# Reshaping a nanobody against an ABM domain protein

A tryptophan on a β-strand, with helices nearby, marks the binding site on this ABM domain-containing protein from Gammaproteobacteria. The binder is a nanobody, numbered sequentially along its chain. All structures and binding effects here are computed and may be mistaken.

Target: MNQTNTVFEILKWKSKSEVSDEQMISAVNVMVADLTTLQGFLNQTLYKDSNGFWVDVYYWETEQNAHDSNGAMADKASFKDLMGLTRA

Starting nanobody: QVQLQESGGGLVQAGGSLRLSCAASGRTISDYTMGWFRKAPGKEREFVAAIIGGGDNTYYADSVKGRFAFSRDNAKNTVYLQMNSLKPEDTAVYYCVALFGFFFGLFEAESWDYWGQGTQVTVSS

Predicted starting complex, target first:
């Protein structure tokens, strides 16, 4: 039957102090390559705001697709590497 | 919508242990990323721990790693934070949190969609 409307998510973080903008962008791009293999992934756009926060917008065909990505990505090296660059 | 209710807080002496529980209602949490934050007076909310949806992968703040253990019991729709070797600096209100959708930005309080009311943990010296 009909799916719900396209879902987007906005997430926000800071990198560790030693991580360059280029390094963060590269790590996100590697993770996005893995996301493109998942059911319902549509698009992603990465920003850095004036306060130094990274802001990432993710688009999915359905709410369930976005939700299922959590388990699919949890063990990926790309995700683990990205988490290692973010400030705890 | 999901509703989160923490329990298990209290007064404990330094070196002691507590187990916090967070019961969820309204939705099944097995695929949700769940977390714990804490707020001490005069401090910003601080990331404590997360357990990733769809599995048992966990992340901890450096200040609690090795002392705290996060687990999920899907049959009870509940998550637990086992807190061992407690220190006075662990004194805070502890909040159970949940994240809907694709997860990262776990360490920032603003990334988390759902928050419980909090449970007080007080560690005396």
């Amino acid at each position: 039957m009909n799916q719900t409307n396209t879902v987007f998510e906005i997430l926000k973080w800071k990198s560790k102090s030693e991580v360059s903008d280029e390094q963060m962008i590269s790590a996100v791009n590697v993770m996005v390559a893995d996301l493109t293999t998942l059911q319902g992934f549509l698009n992603q756009t990465l920003y850095k705001d004036s306060n130094g926060f990274w802001v990432d917008v993710y688009y999915w065909e359905t709410e369930q697709n976005a939700h299922d990505s959590n388990g699919a990505m949890a063990d990926k090296a790309s995700f683990k590497d990205l988490m290692g660059l973010t400030r705890a | 919508q999901v509703q989160l209710q923490e329990s298990g807080g209290g007064l404990v002496q330094a070196g002691g242990s507590l187990r916090l529980s967070c019961a969820a209602s309204g939705r099944t949490i097995s695929d949700y990323t769940m977390g714990w934050f804490r707020k001490a007076p005069g401090k910003e909310r601080e990331f404590v721990a997360a357990i990733i949806g769809g599995g048992d992968n966990t992340y901890y703040a450096d200040s609690v790693k090795g002392r705290f253990a996060f687990s999920r019991d899907n049959a009870k729709n509940t998550v637990y934070l086992q807190m061992n070797s407690l220190k006075p600096e662990d004194t805070a209100v502890y909040y159970c949190v949940a994240l809907f959708g694709f997860f990262f930005g776990l360490f920032e309080a603003e990334s988390w969609d759902y928050w419980g009311q909090g449970t007080q943990v007080t560690v005396s010296s």

Each mutant is built on and compared with the working design, the best so far. Swaps are always in the nanobody, and the residues they contact are the target's.

## 1. What does Gly101→Leu/Phe102→Met do in CDR3?

Prediction: The modelled interface holds about level. Phe102 fills a hydrophobic pocket including the target's Met31, Leu35, Tyr58 and Met73. Methionine keeps Tyr58 but shifts toward Glu9, Leu11 and Trp60, while Leu101 adds contact with Glu9 and Glu63, possibly compensating.

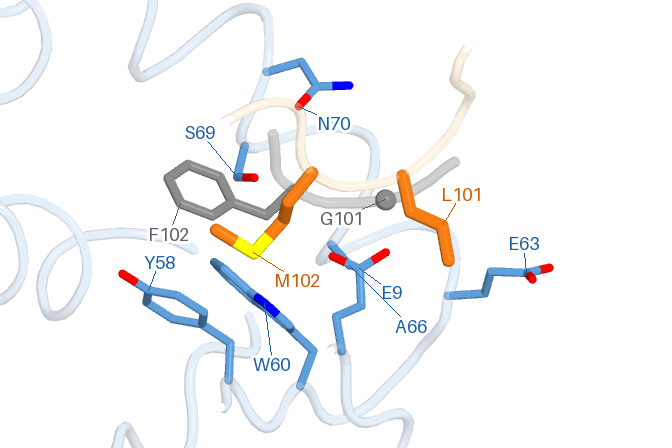
Gly101→Leu/Phe102→Met near target Glu9, Tyr58 and Glu63, with old side chains gray, new ones orange and target residues blue. The close-ups each come from a single predicted structure, whose polar contacts are dashed; some don't hold up in repeat predictions, and the text doesn't count them.

## 2. Does Tyr32→His matter in CDR1?

Prediction: Little difference is expected. Either ring rests against the target's His67, so the two seem interchangeable.

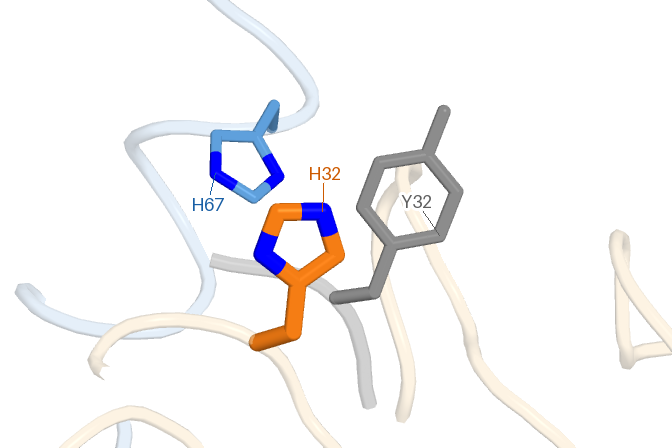
Tyr32→His beside target His67.

## 3. How does Gly101→Asn/Phe102→Asp fare?

Prediction: The predicted effect is neutral. Asp102 gives up the pocket and touches only Leu11, while Asn101 hydrogen-bonds to Glu63. The nanobody's Phe103 reaches the target's Met31, perhaps filling in, though the contacts do not fully explain this tolerance.

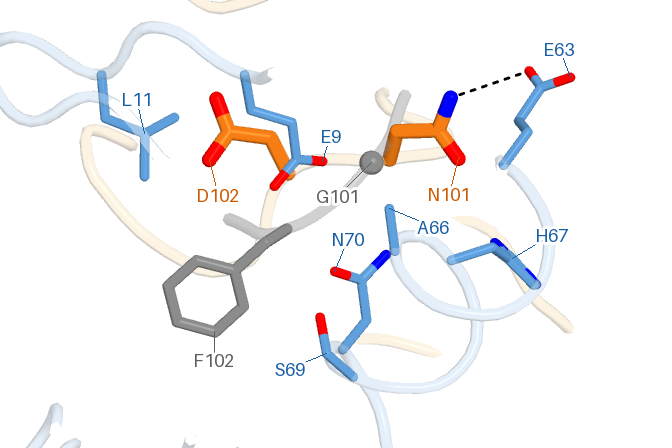
Gly101→Asn/Phe102→Asp near target Leu11, Glu63 and Asn70.

## 4. What about Phe100→His/Gly101→Leu?

Prediction: Modelled binding hardly moves. In CDR3, His100 keeps the phenylalanine's contact with Glu63 and adds His67, and Leu101 reaches Glu9 and Glu63. A lost backbone hydrogen bond from the nanobody's Gly53 to Gly71 may offset these gains.

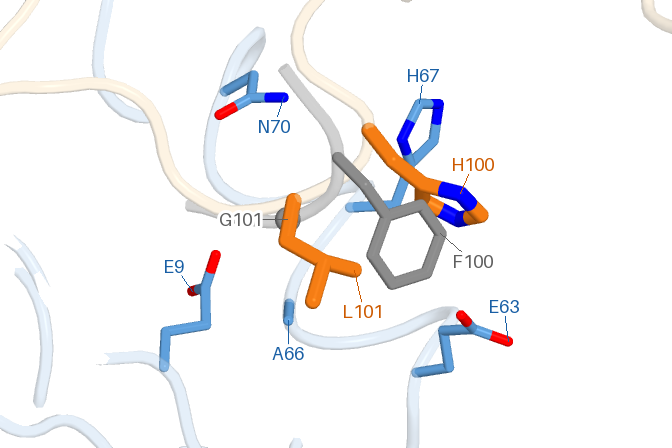
Phe100→His/Gly101→Leu near target Glu9, Glu63 and His67.

## 5. What follows from Asn57→Thr in CDR2?

Prediction: No clear change is expected. The shorter threonine loses the hydrogen bond to Asp75 and only grazes it and Ala74. New backbone bonds from CDR3 to His67 and Glu9 may make up the difference.

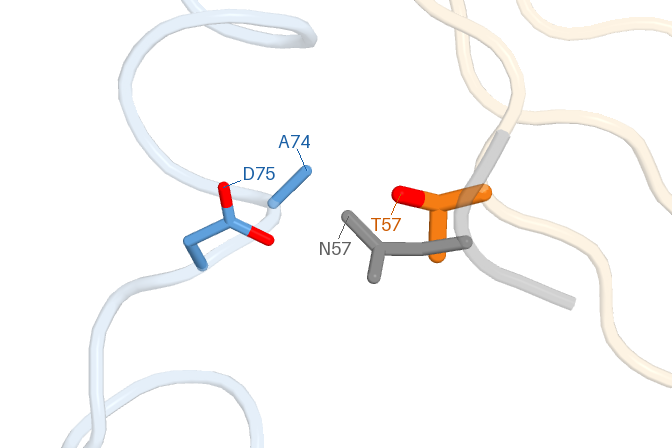
Asn57→Thr beside target Ala74 and Asp75.

## 6. How does Asp31→Asn/Leu99→Arg change things?

Prediction: The modelled interface improves, and this mutant becomes the working design. In CDR1, Asn31 hydrogen-bonds to His67 and removes a negative charge close to the target's Asp68. In CDR3, Arg99 bonds to the backbone of Ile10, where leucine had no lasting contact. Either swap could be responsible.

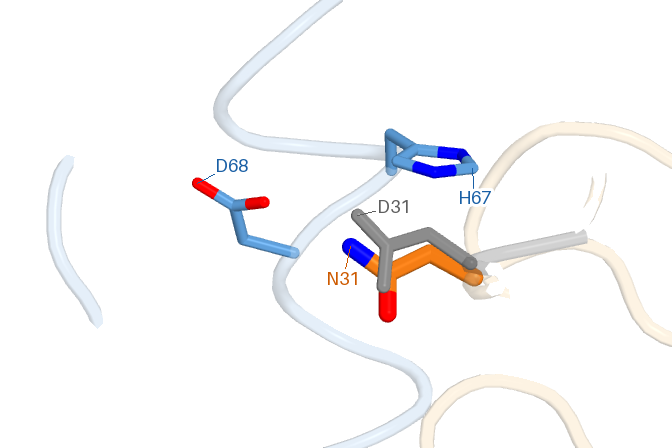
Asp31→Asn beside target His67 and Asp68.

## 7. What does Phe104→Tyr do?

Prediction: The swap is expected to hurt. This CDR3 ring nestles among the target's Leu11, Trp13, Met31, Tyr58, Phe79, Leu82 and Met83. Tyrosine keeps them all and hydrogen-bonds to Asp56 and Tyr58, but those bonds may not repay the cost of taking a hydroxyl out of water.

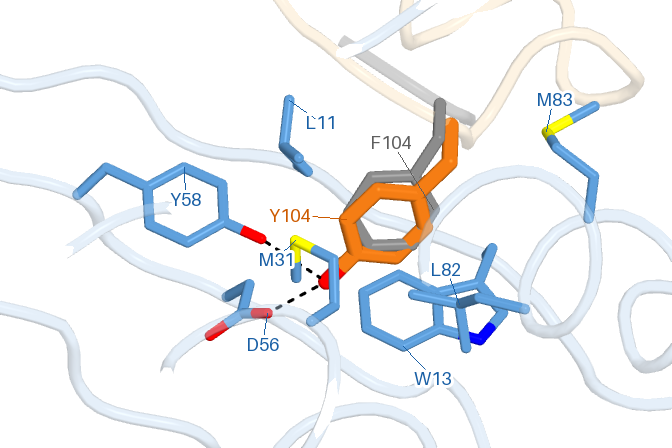
Phe104→Tyr among target Trp13, Asp56, Tyr58 and Met83.

## 8. And the same swap at Phe102→Tyr?

Prediction: The predicted effect is strongly negative. Tyrosine stays in the pocket but loses Leu11, Trp60, Ser69 and a backbone bond to Ala66. The hydroxyl probably keeps the ring from seating as before.

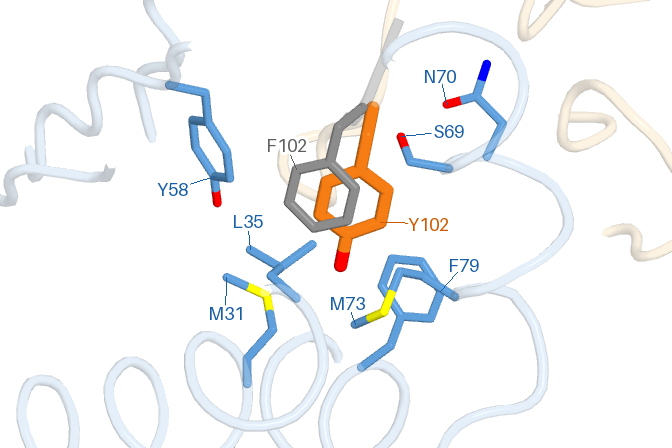
Phe102→Tyr among target Met31, Leu35, Tyr58 and Met73.

## 9. How does Phe102→Gln compare?

Prediction: Modelled binding falls steeply. Glutamine touches Leu11 and Tyr58 and hydrogen-bonds to Ser69, but leaves Met31, Leu35, Met73 and Phe79. A polar bond seems a poor trade for that packing, at least when the neighbouring Gly101 is unchanged.

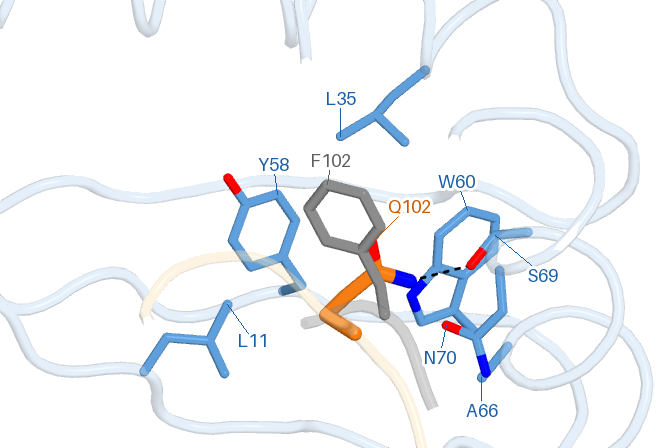
Phe102→Gln near target Leu11, Tyr58 and Ser69.

## 10. What happens with Gly54→Asn/Phe102→Val?

Prediction: The pair is expected to hurt badly. Gly54 in CDR2 only brushes Gly71, whereas Phe102 is deeply engaged. The mutant's placement on the target is too uncertain to read contacts from, so this result cannot separate the swaps.

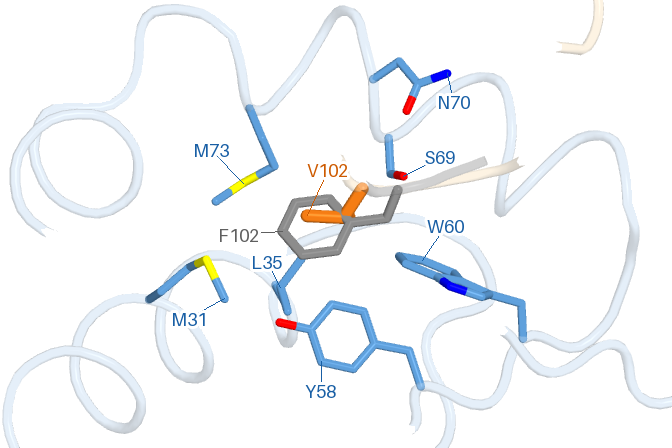
Phe102→Val with target Met31, Leu35, Tyr58 and Trp60.

## 11. What does Phe102→Val do alone?

Prediction: The modelled interface deteriorates sharply, so this swap could account for the previous result. Valine retains none of the ring's packing and makes only a backbone bond to Asn70. Although hydrophobic, it appears too short for the pocket.

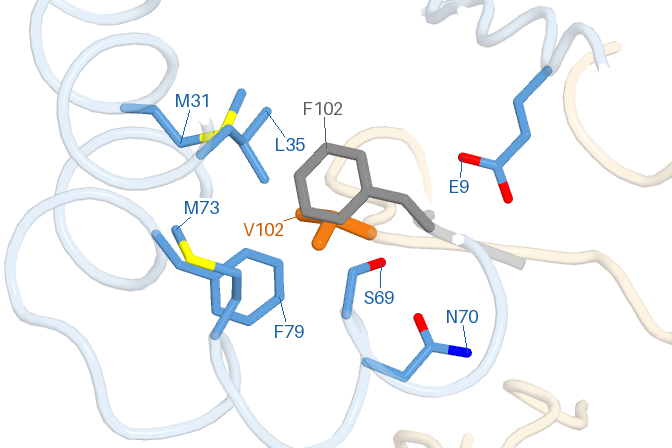
Phe102→Val near target Met31, Asn70 and Met73.

## 12. Does Leu106→Ile make a difference?

Prediction: This CDR3 swap is expected to help, and it joins the working design. Both isomers lie against the target's Met83. Elsewhere, the nanobody's Asn31 gains a bond to Asp68 and its Phe107 leaves Met83. Branching nearer the backbone may adjust the loop, but the contacts offer no clear cause.

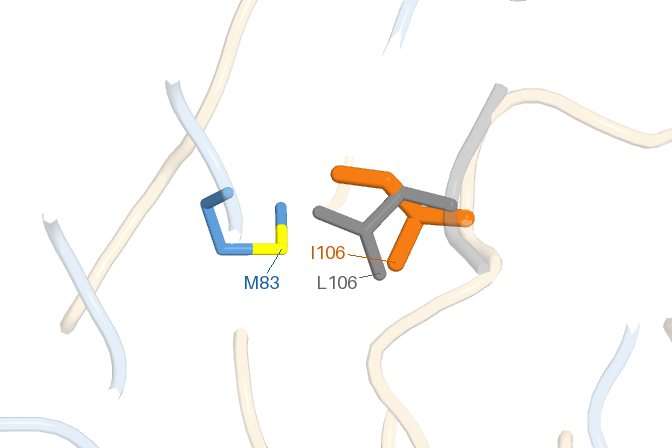
Leu106→Ile beside target Met83.

## 13. What comes of Phe103→Leu/Ser111→Asn in CDR3?

Prediction: The pair is predicted to boost binding, and both swaps are carried forward. Where serine scarcely meets Lys12, the longer Asn111 bonds to its backbone and touches Leu11. Leu103 loses a backbone bond to Asn70 and makes only light contacts, while CDR1 gains bonds to His67, Asn70 and Gly71. Neither swap can claim sole credit.

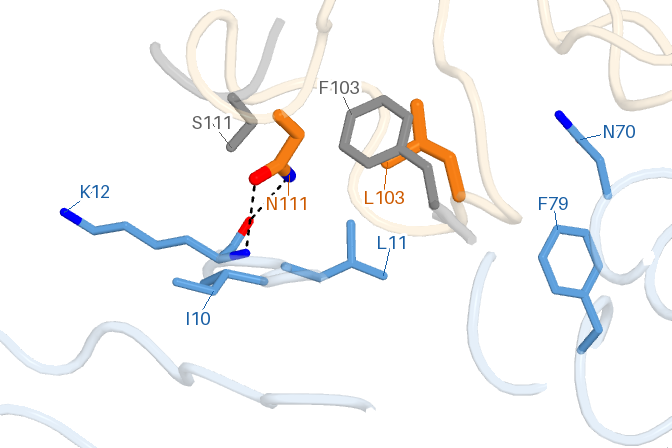
Phe103→Leu/Ser111→Asn near target Leu11, Lys12 and Asn70.

## 14. How does Phe104→Gly/Phe107→Leu fare?

Prediction: A large drop in binding is expected. Glycine leaves the hydrophobic patch around Trp13 nearly bare. Leu107, further along CDR3, keeps Arg87 and Ala88 but loses Thr86. The missing ring at 104 is the likelier cause, though the swaps are not separated.

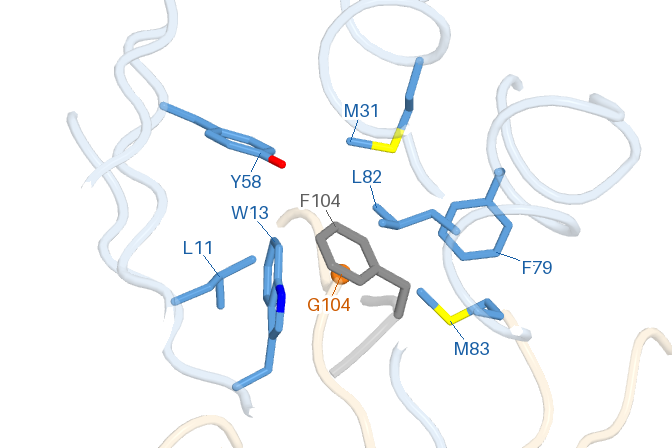
Phe104→Gly among target Leu11, Trp13, Phe79 and Met83.

## 15. What about Arg99→Pro/Ile106→Glu?

Prediction: The modelled effect is roughly nil, and the working design stays. Proline forfeits arginine's salt bridge with Glu9 and its contacts with Ile10, Leu11 and Asn70, while Glu106 still leans on Met83. New bonds from the nanobody's Arg27 to His67 and Tyr32 to Gln64 may compensate. Arg99 thus looks less essential than its contacts suggest.

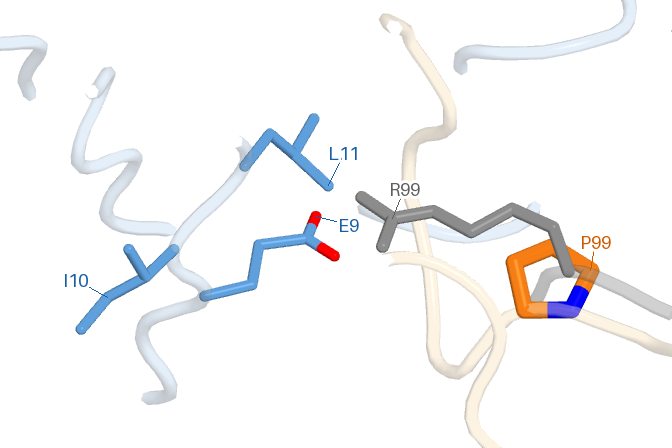
Arg99→Pro near target Glu9, Ile10 and Leu11.

## 16. What does Asn111→Tyr bring?

Prediction: The swap is predicted to diminish binding greatly. Tyrosine keeps the Leu11 contact and the bond to the Lys12 backbone, even adding packing against Lys12. However, the nanobody's Asn31 loses bonds to His67, Asn70 and Gly71. The bulky ring may shift the binder, but mutant 15 loses these bonds without penalty, so the cause is uncertain.

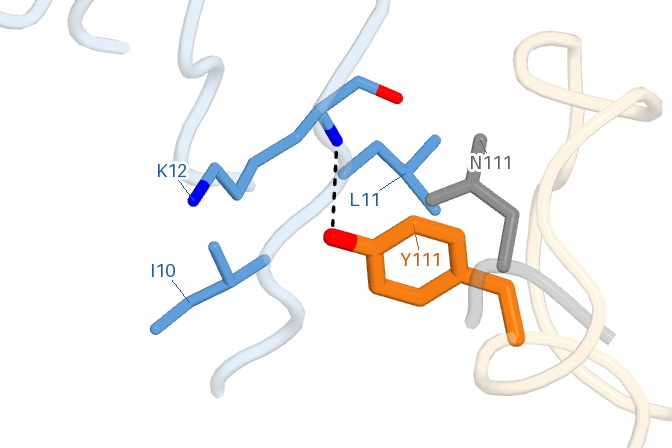
Asn111→Tyr beside target Ile10, Leu11 and Lys12.

## 17. How does Gly101→Leu/Phe104→Arg compare?

Prediction: The predicted effect is heavily negative. Arg104 forms a salt bridge with Asp56 but loses Phe79 and Met83, and it puts charge among hydrophobic side chains. Leu101 trades backbone bonds to Glu9 and Asn70 for packing on Val7, Glu9 and Ala66. Earlier mutants tolerate Leu101, which points tentatively to the arginine.

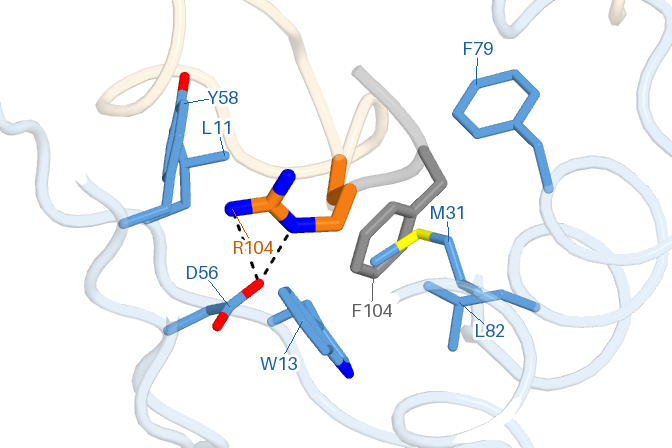
Phe104→Arg among target Trp13, Asp56 and Phe79.

## 18. What happens with Thr33→Val/Phe102→Lys?

Prediction: The modelled interface deteriorates. In CDR1, valine still touches Asn70 but lacks threonine's hydroxyl to bond with it. Lys102 abandons the pocket, touching Leu11 and bonding to Asn70 through its backbone. Both losses may contribute.

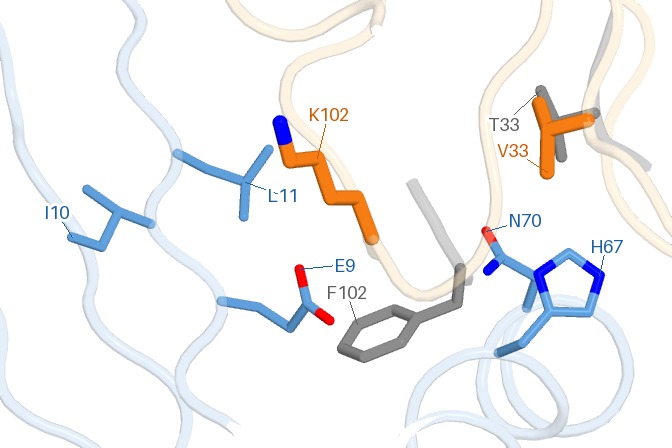
Thr33→Val/Phe102→Lys near target Leu11 and Asn70, with the old binder laid onto the new pose.

## 19. Does Ile52→Phe matter in CDR2?

Prediction: Expected binding stays much the same. Phenylalanine keeps Phe79 and Met83 but loses Ala74, whose backbone also loses a bond from the nanobody's Asn57. Extra bulk seems to buy nothing here.

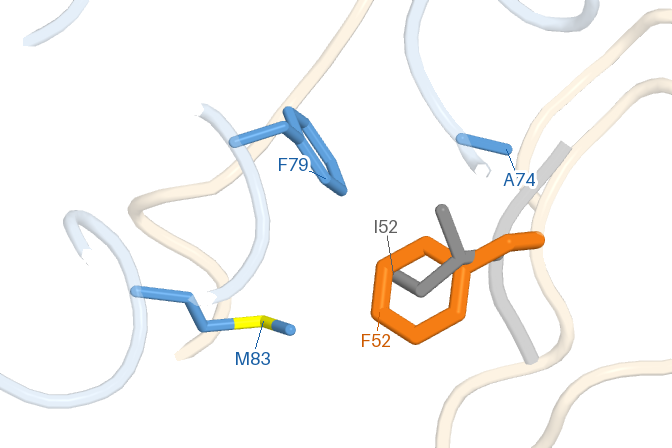
Ile52→Phe near target Ala74, Phe79 and Met83.

## The resulting design

The best design overall is mutant 13, carrying Asp31→Asn/Leu99→Arg/Phe103→Leu/Leu106→Ile/Ser111→Asn. It is predicted to bind far better than the starting nanobody, and its interface is modelled with confidence.

Final nanobody: QVQLQESGGGLVQAGGSLRLSCAASGRTISNYTMGWFRKAPGKEREFVAAIIGGGDNTYYADSVKGRFAFSRDNAKNTVYLQMNSLKPEDTAVYYCVARFGFLFGIFEAENWDYWGQGTQVTVSS

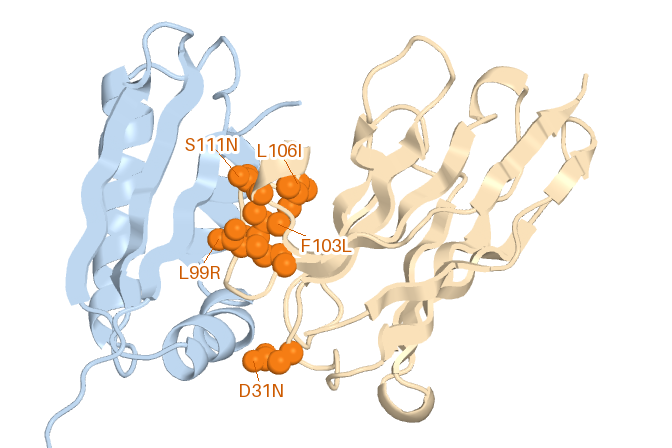
The whole final complex, with the target pale blue, the binder pale orange and side chains that differ from the start as orange spheres.

## What this target wants

The predictions favor phenylalanines at nanobody positions 102 and 104. The first fills the pocket around the target's Met31, Leu35, Tyr58 and Met73, and the second covers Leu11, Trp13, Phe79 and Met83. Every mutant replacing Phe104 fares worse, as does every lone swap of Phe102. Only in the starting design, alongside a swap at 101, is losing Phe102 tolerated.

Around these rings, the predictions favor modest polar side chains: the nanobody's Asn31 near the target's His67 and Asp68, Thr33 against Asn70, and Asn111 at the Lys12 backbone, though the evidence comes largely from paired swaps. Isoleucine is preferred to leucine at 106. Arg99 pairs with the target's Glu9 but appears replaceable, and nanobody positions 32, 52, 57 and 100 accept the alternatives tried.

The models argue against putting hydroxyls, charges or short side chains in place of the two rings, and against a bulky tyrosine at 111. Even a new hydrogen bond or salt bridge is not predicted to make up for disturbing that hydrophobic fit.